The target is an ATP-dependent zinc protease from Halieaceae, or possibly one domain of it.

Target sequence: MSPTLQVGWREWAALPDLGLTWIKVKVDTGARTSALHAGDIDYFEKDGAEWVRFYLRSVAGSDEIGDRCEAMVIEYREVTDSGGNTERRPVIRSTTVIGEHQFLIDITLTDRSAMRFPMLLGRTALPRDAMVLPRHSFLLGGSRHVPPETR

Starting binder sequence: DEELERYLKEFEELMKKLGIPEGERRPRMRFIRVVLNYLRRKGNPRLRRRLARRFKRFFRENYGKDQ

Every structure and binding outcome here comes from computation, not experiment.

Trial 1 is R30→H/R41→G. In the binder's second helix, R30 forms a salt bridge with target E100, and R41 only grazes target Q102. The variant's affinity is estimated to be lower than that of the starting design, which remains the working design. H30 hydrogen-bonds to E100, but the salt bridge is gone, as is the one from binder K42 to target D17. Weaker charge pairing may be responsible, though glycine could also loosen the helix.

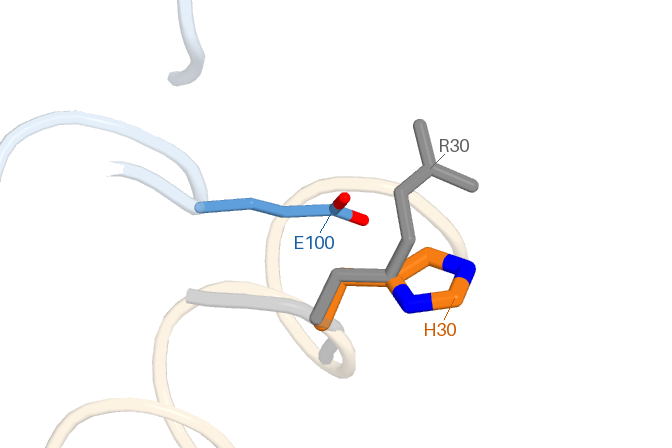
R30→H beside target E100, with the old side chain gray, the new one orange and the target blue. Throughout, dashed lines are the polar contacts of just the one model drawn; the description keeps to bonds found in a majority of the models.

Trial 2, F59→E/Y63→F, changes the third helix, where F59 lies against target W22 and Y63 against target P148. Predicted binding suffers badly. The variant has no reliable placement on the target, so its contacts cannot be read. A carboxylate is plausibly a poor substitute for a ring beside tryptophan.

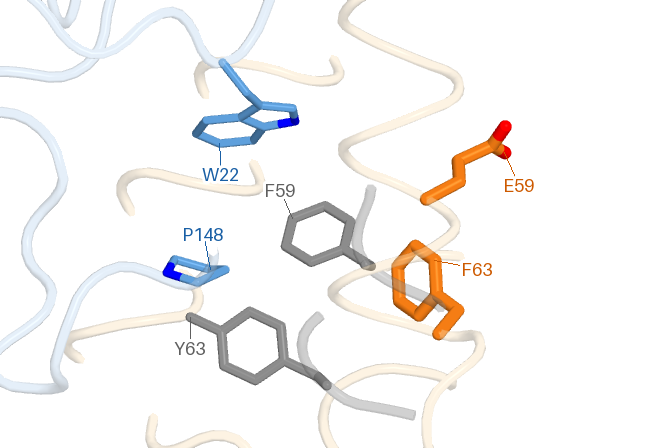
F59→E/Y63→F overlaid on the earlier pose, with target W22 and P148.

Trial 3 is R30→I/F55→Y. R30 pairs with target E100, while F55, in the third helix, rests on target T21 and W22. The mutations appear to impair predicted binding severely, and no dependable complex emerges. Isoleucine cannot form the salt bridge, and tyrosine's hydroxyl may not fit at 55; either could account for the loss.

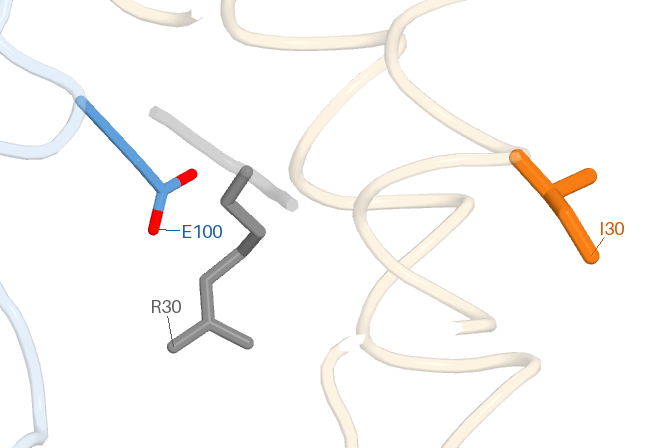
R30→I overlaid on the earlier pose, with target E100.

Trial 4 is P27→R/R28→I, in the second helix. P27 touches the target loop at G141 and G142, and R28 lies against target W22. Predicted binding is up, and the variant becomes the working design. R27 contacts L140 and G141, I28 covers W22 and G142, and binder Y63 gains a hydrogen bond to the target's S143 backbone, although binder F59 leaves W22. Isoleucine may suit the tryptophan better, and removing proline may steady the helix, but the two effects are not separated.

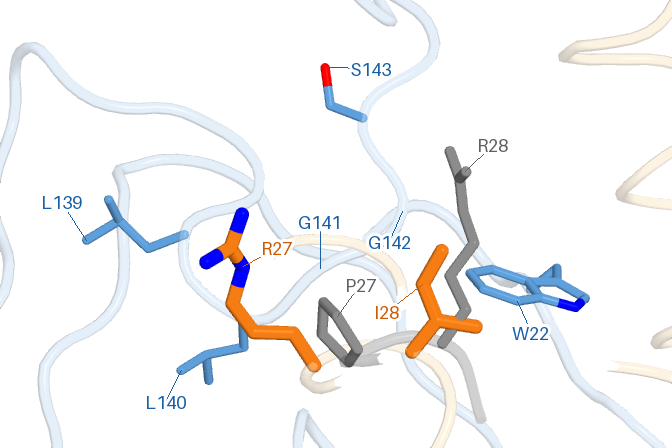
P27→R/R28→I with target W22 and L139 through S143.

Trial 5 is P21→K/L47→M. Binder P21 sits in a loop with no lasting target contact, and L47, in the third helix, touches target D17. The pair probably leaves the binder holding on about as tightly in the model, and is not kept. K21 stays off the target and M47 shifts to G19, suggesting some tolerance at this edge.

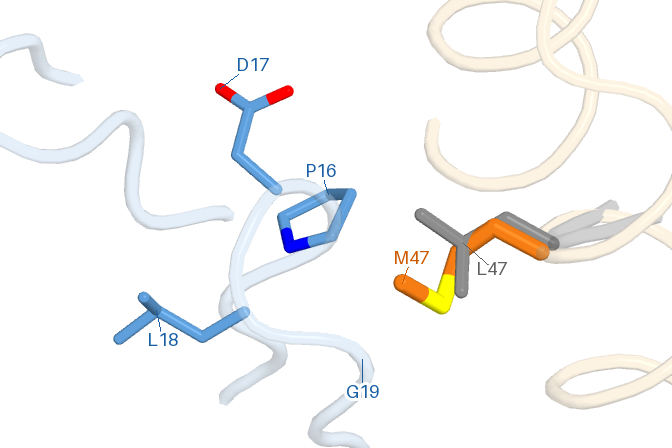
L47→M with target P16 through G19.

Trial 6 is V34→R/Y38→M, in the second helix. V34 meets target V97 and E100. Y38 lies across target P16, D17, T95 and Q102, hydrogen-bonding to D17 and T95. Affinity is estimated to be far below that of the working design. R34 adds hydrogen bonds to Q102 and the E100 backbone, but M38 loses tyrosine's, and binder R27 ends up near the like-charged target R144. The new bonds apparently cannot offset these costs.

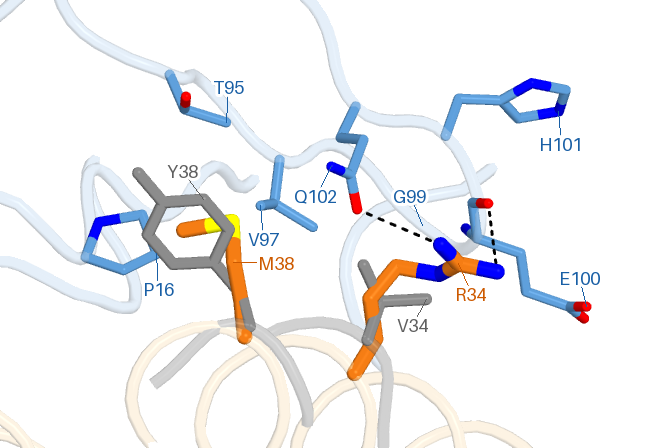
V34→R/Y38→M with target P16, T95, V97, E100 and Q102.

Trial 7 is F31→M/L51→K. F31, in the second helix, sits among target A13, A14, W22, V97 and G99. L51, in the third, covers target P16, G19, L20 and T21. Modelled binding suffers greatly, with no trustworthy docked arrangement. Putting lysine's charge in a well-packed leucine site is a likely cost, although the missing ring at 31 may contribute.

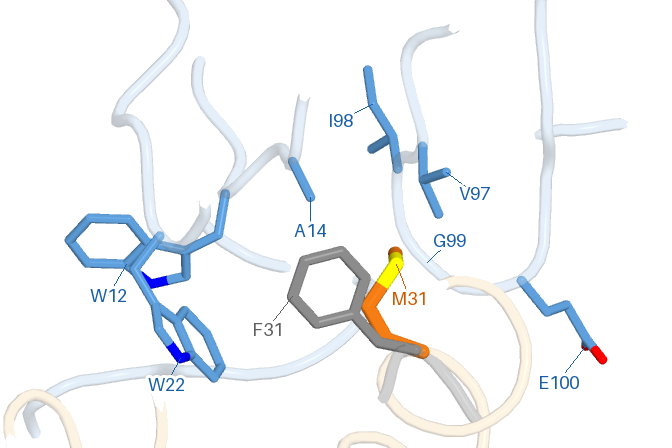
F31→M overlaid on the earlier pose, with target A14, W22, V97 and G99.

Trial 8, R30→L/F55→V, again replaces the partner of target E100 and the ring on target T21 and W22. It appears to weaken predicted binding sharply, leaving the binder's position uncertain. Like isoleucine, leucine offers E100 no charge, but valine's share in the result is unknown.

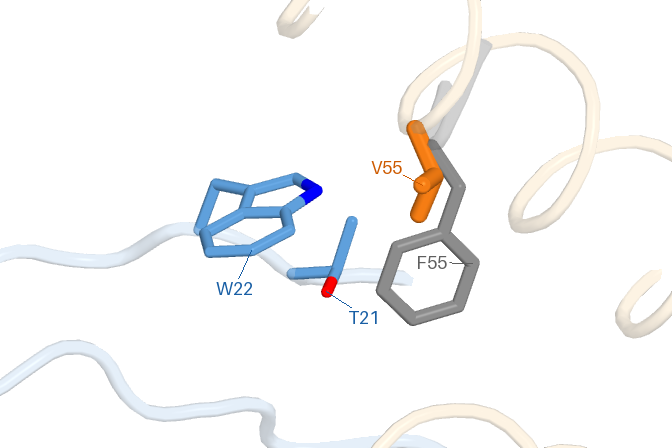
F55→V overlaid on the earlier pose, with target T21 and W22.

Trial 9 is E24→K/Y38→H. E24, in the second helix, hydrogen-bonds to the target backbone at G142 and S143, and Y38 to target D17 and T95. Computed binding is down against the working design. K24 merely brushes S143, while H38 keeps the bond to D17 but loses that to T95. Lysine cannot accept hydrogen bonds as glutamate does, and histidine is probably too short to bridge both partners.

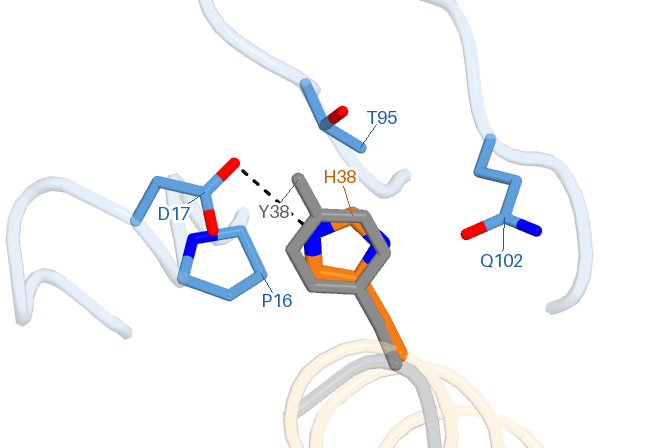
Y38→H with target P16, D17, T95 and Q102.

Trial 10 is F31→S/F58→Y. F31 occupies the mostly nonpolar patch around target A14, W22 and V97, and F58, in the third helix, touches target W12 and W22. The variant is expected to bind about as tightly as the working design, which stays in place. S31 gives up most of the ring's contacts but hydrogen-bonds to the G99 backbone, and Y58 retains W22. Binder I32 now reaches W22, and binder E24 adds hydrogen bonds to the target loop. These gains may compensate, so F31 seems replaceable in this setting.

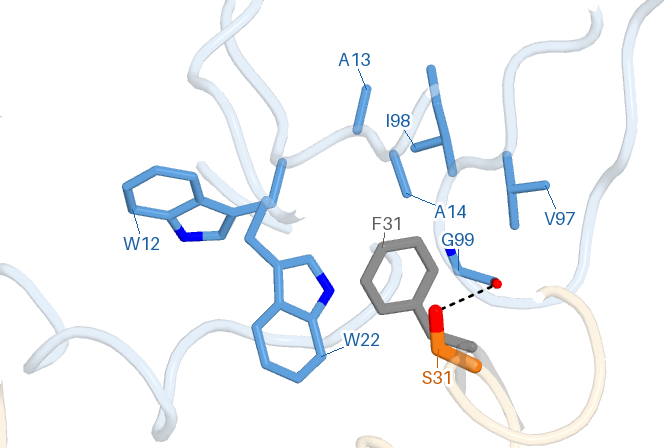
F31→S with target A13, A14, W22, V97 and G99.

Trial 11, F31→W/Y38→W, enlarges the ring beside target A14 and W22 and the one bonded to target D17 and T95. Estimated affinity is much lower than the working design's, and the model finds no convincing complex. Tryptophan may crowd either site, and at 38 it lacks tyrosine's hydroxyl.

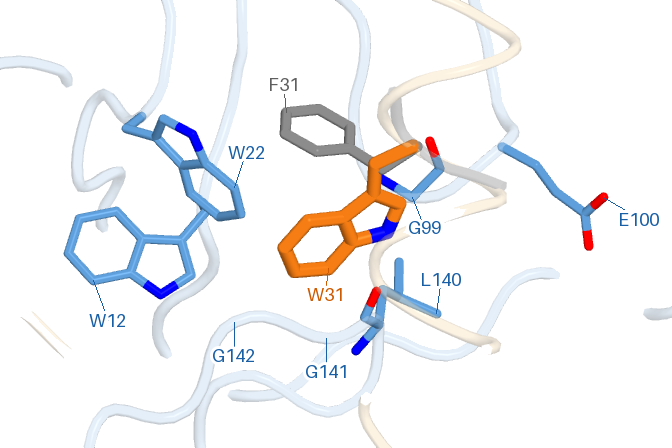
F31→W overlaid on the earlier pose, with target W12, W22, G99 and G141.

Trial 12 is Y38→R/F55→Y. Y38 spans target P16, D17 and T95, and F55 lies on target T21 and W22. Predicted binding suffers heavily, and the binder cannot be placed with any certainty. Arginine could in principle pair with D17, but may not reproduce the ring's fit. F55→Y also featured in the steep drop of trial 3, so it too is suspect.

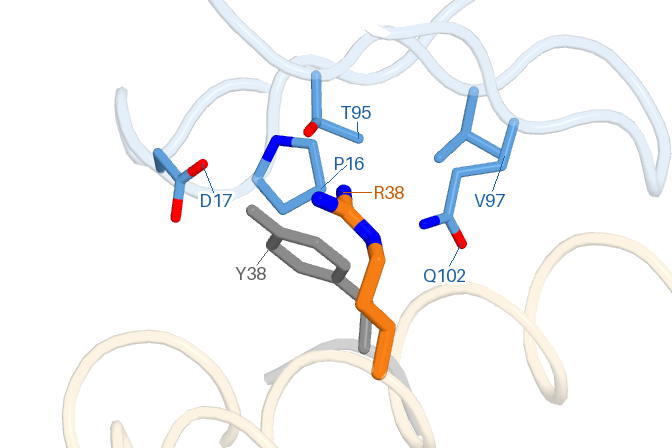
Y38→R overlaid on the earlier pose, with target P16, D17 and T95.

Trial 13 is P45→L/Y63→F, both in the third helix. P45 makes no persistent target contact, while Y63 touches target S143 and R144 and hydrogen-bonds to the S143 backbone. The pair appears to impair modelled binding. F63 still touches S143 but loses the bond and R144, and binder L51 slips off target L20. The missing hydroxyl may matter here, or replacing proline may shift the helix.

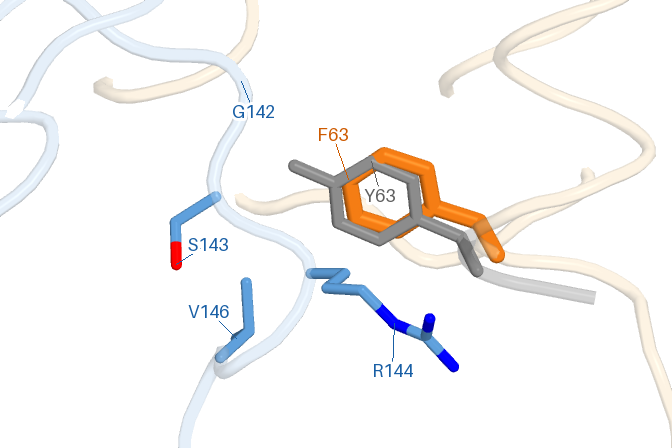
Y63→F with target G142, S143, R144 and V146.

Trial 14, R30→Y/Y38→R, alters the salt bridge to target E100 and the hydrogen bonds to target D17 and T95. Predicted binding is far down, with no credible bound geometry. Disturbing both polar anchors of the second helix is a plausible cause, though their shares cannot be told apart.

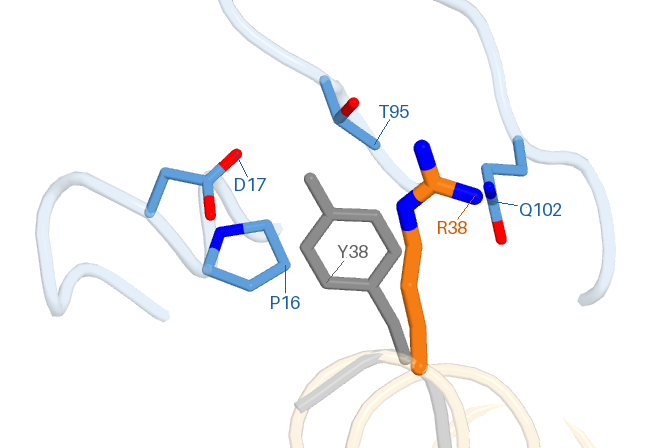
Y38→R overlaid on the earlier pose, with target P16, D17, T95 and Q102.

Trial 15 is V35→M/Y63→N. V35, in the second helix, nestles against target A14, P16 and V97, and Y63 meets target S143 and R144. The modelled variant probably binds much less tightly, and how it would sit is unresolved. Methionine may be too long for valine's site, and asparagine lacks a ring to lay against the loop.

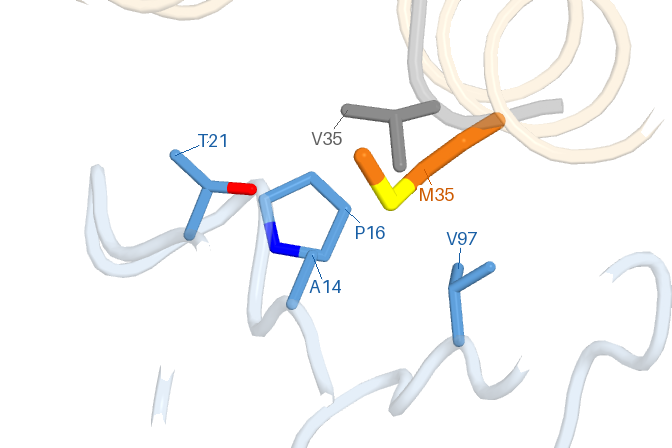
V35→M overlaid on the earlier pose, with target A14, P16, T21 and V97.

Trial 16 is F55→T/Y63→F. F55 rests on target T21 and W22, and Y63 hydrogen-bonds to the target's S143 backbone. Affinity is estimated to be higher, and this variant becomes the working design. T55 both touches and hydrogen-bonds to W22, while F63 lies against G142 and R144. Binder I32 also reaches W22, and binder F31 gains target I98. Y63→F accompanied losses in trials 2 and 13, which points toward threonine or the combination. The similarly sized valine of trial 8 could not make this bond, though it also came with a mutation at 30.

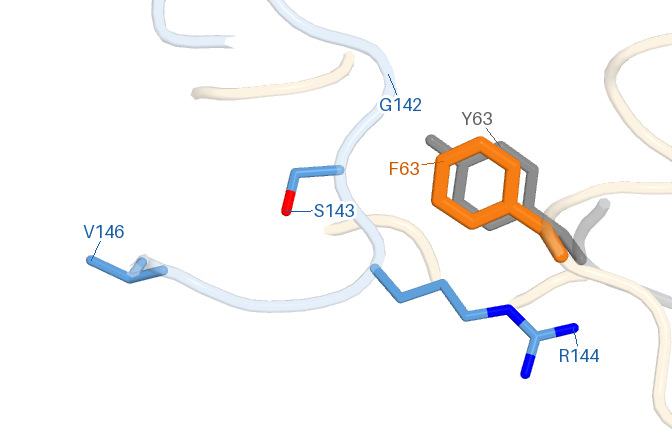
Y63→F with target G142, S143, R144 and V146.

Trial 17 is R27→A/R54→H. R27 touches target L140 and hydrogen-bonds to the L139 backbone. R54, in the third helix, forms a salt bridge with target D67 and a hydrogen bond to the target's G19 backbone. Computed binding suffers greatly. A27 scarcely reaches L140, H54 only skims T21 and I65, and binder E24 and I28 lose some of their hold on the target loop. The shorter side chains likely loosen one or both sites.

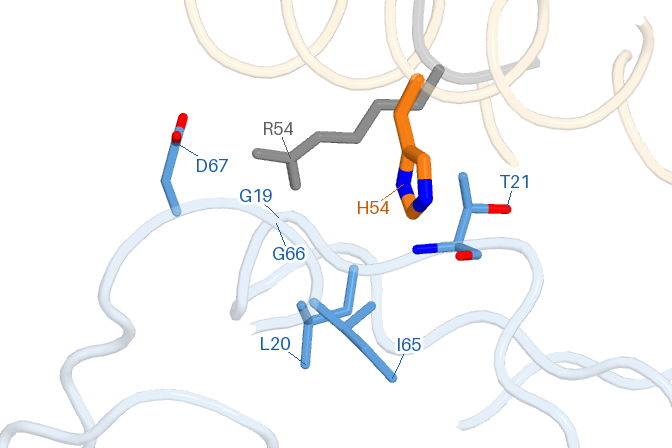
R54→H with target G19, T21, I65, G66 and D67.

Trial 18 is E24→M/F58→Y. E24 hydrogen-bonds to the target backbone at G142 and S143, and F58 touches target W12, W22 and G142. The pair appears to reduce predicted binding. M24 rests on S143 without those bonds, while Y58 gains a hydrogen bond to W12 but leaves G142. Since F58→Y was part of a neutral result in trial 10, losing glutamate is the likelier cause.

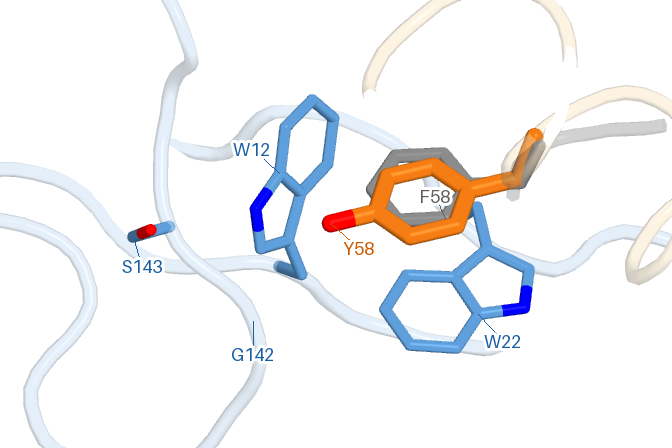
F58→Y with target W12, W22, G142 and S143.

Trial 19 is L39→I/R54→A. L39, in the second helix, touches target P16, and R54 engages target G19, G66 and D67. Predicted binding is about flat, and the working design is unchanged. I39 and A54 make only glancing contacts, while binder V35 regains P16. The salt bridge from R54 thus seems dispensable. The drop in trial 17 more likely reflects R27→A, although histidine could be specifically awkward at 54.

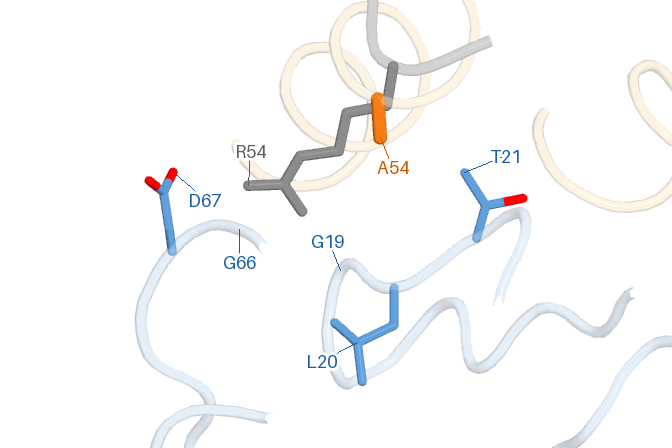
R54→A with target G19, T21, G66 and D67.

The best design overall is that of trial 16, carrying P27→R/R28→I/F55→T/Y63→F. It is predicted to bind far better than the starting design, with a confidently modelled interface.

Final binder sequence: DEELERYLKEFEELMKKLGIPEGERRRIMRFIRVVLNYLRRKGNPRLRRRLARRTKRFFRENFGKDQ

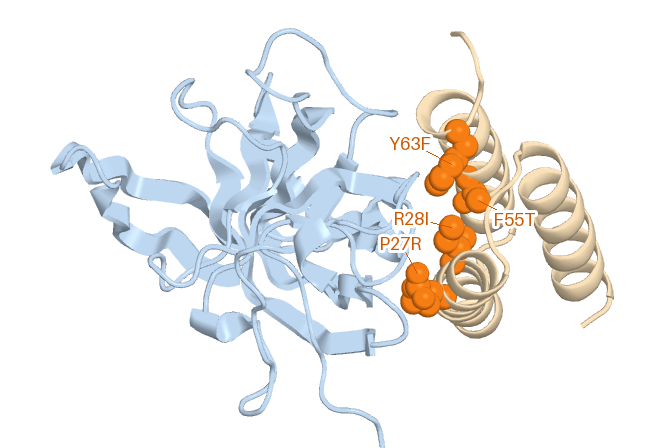
The final complex, with the target pale blue, the binder pale orange and side chains that differ from the start as orange spheres.

The predictions favor a binder whose two contacting helices cover the target's W22 and the nonpolar patch at A14, P16 and V97, with polar anchors around the rim. Because mutations came in pairs, each preference is an inference. Around W22, the favored binder residues are nonpolar I28, I32 and F58, plus a small hydrogen-bonding threonine at 55. Compact V34 and V35, with L51, cover the neighboring surface. F31 fits there too, though serine is tolerated alongside Y58.

At the rim, the predictions favor tyrosine at 38 for target D17 and T95, and arginine at 30 for target E100; every variant replacing either has lower predicted affinity. The target loop from L139 to R144 is best met by glutamate at 24 and arginine at 27, both bonding to its backbone, and by phenylalanine at 63 when paired with T55. Binder positions 21, 39 and 47 look more forgiving, and 54 accepts alanine. The changes to avoid are stripping the polar anchors at 24, 27, 30 and 38, introducing charge at 51 or 59, and adding bulk at 31, 34, 35 or 55.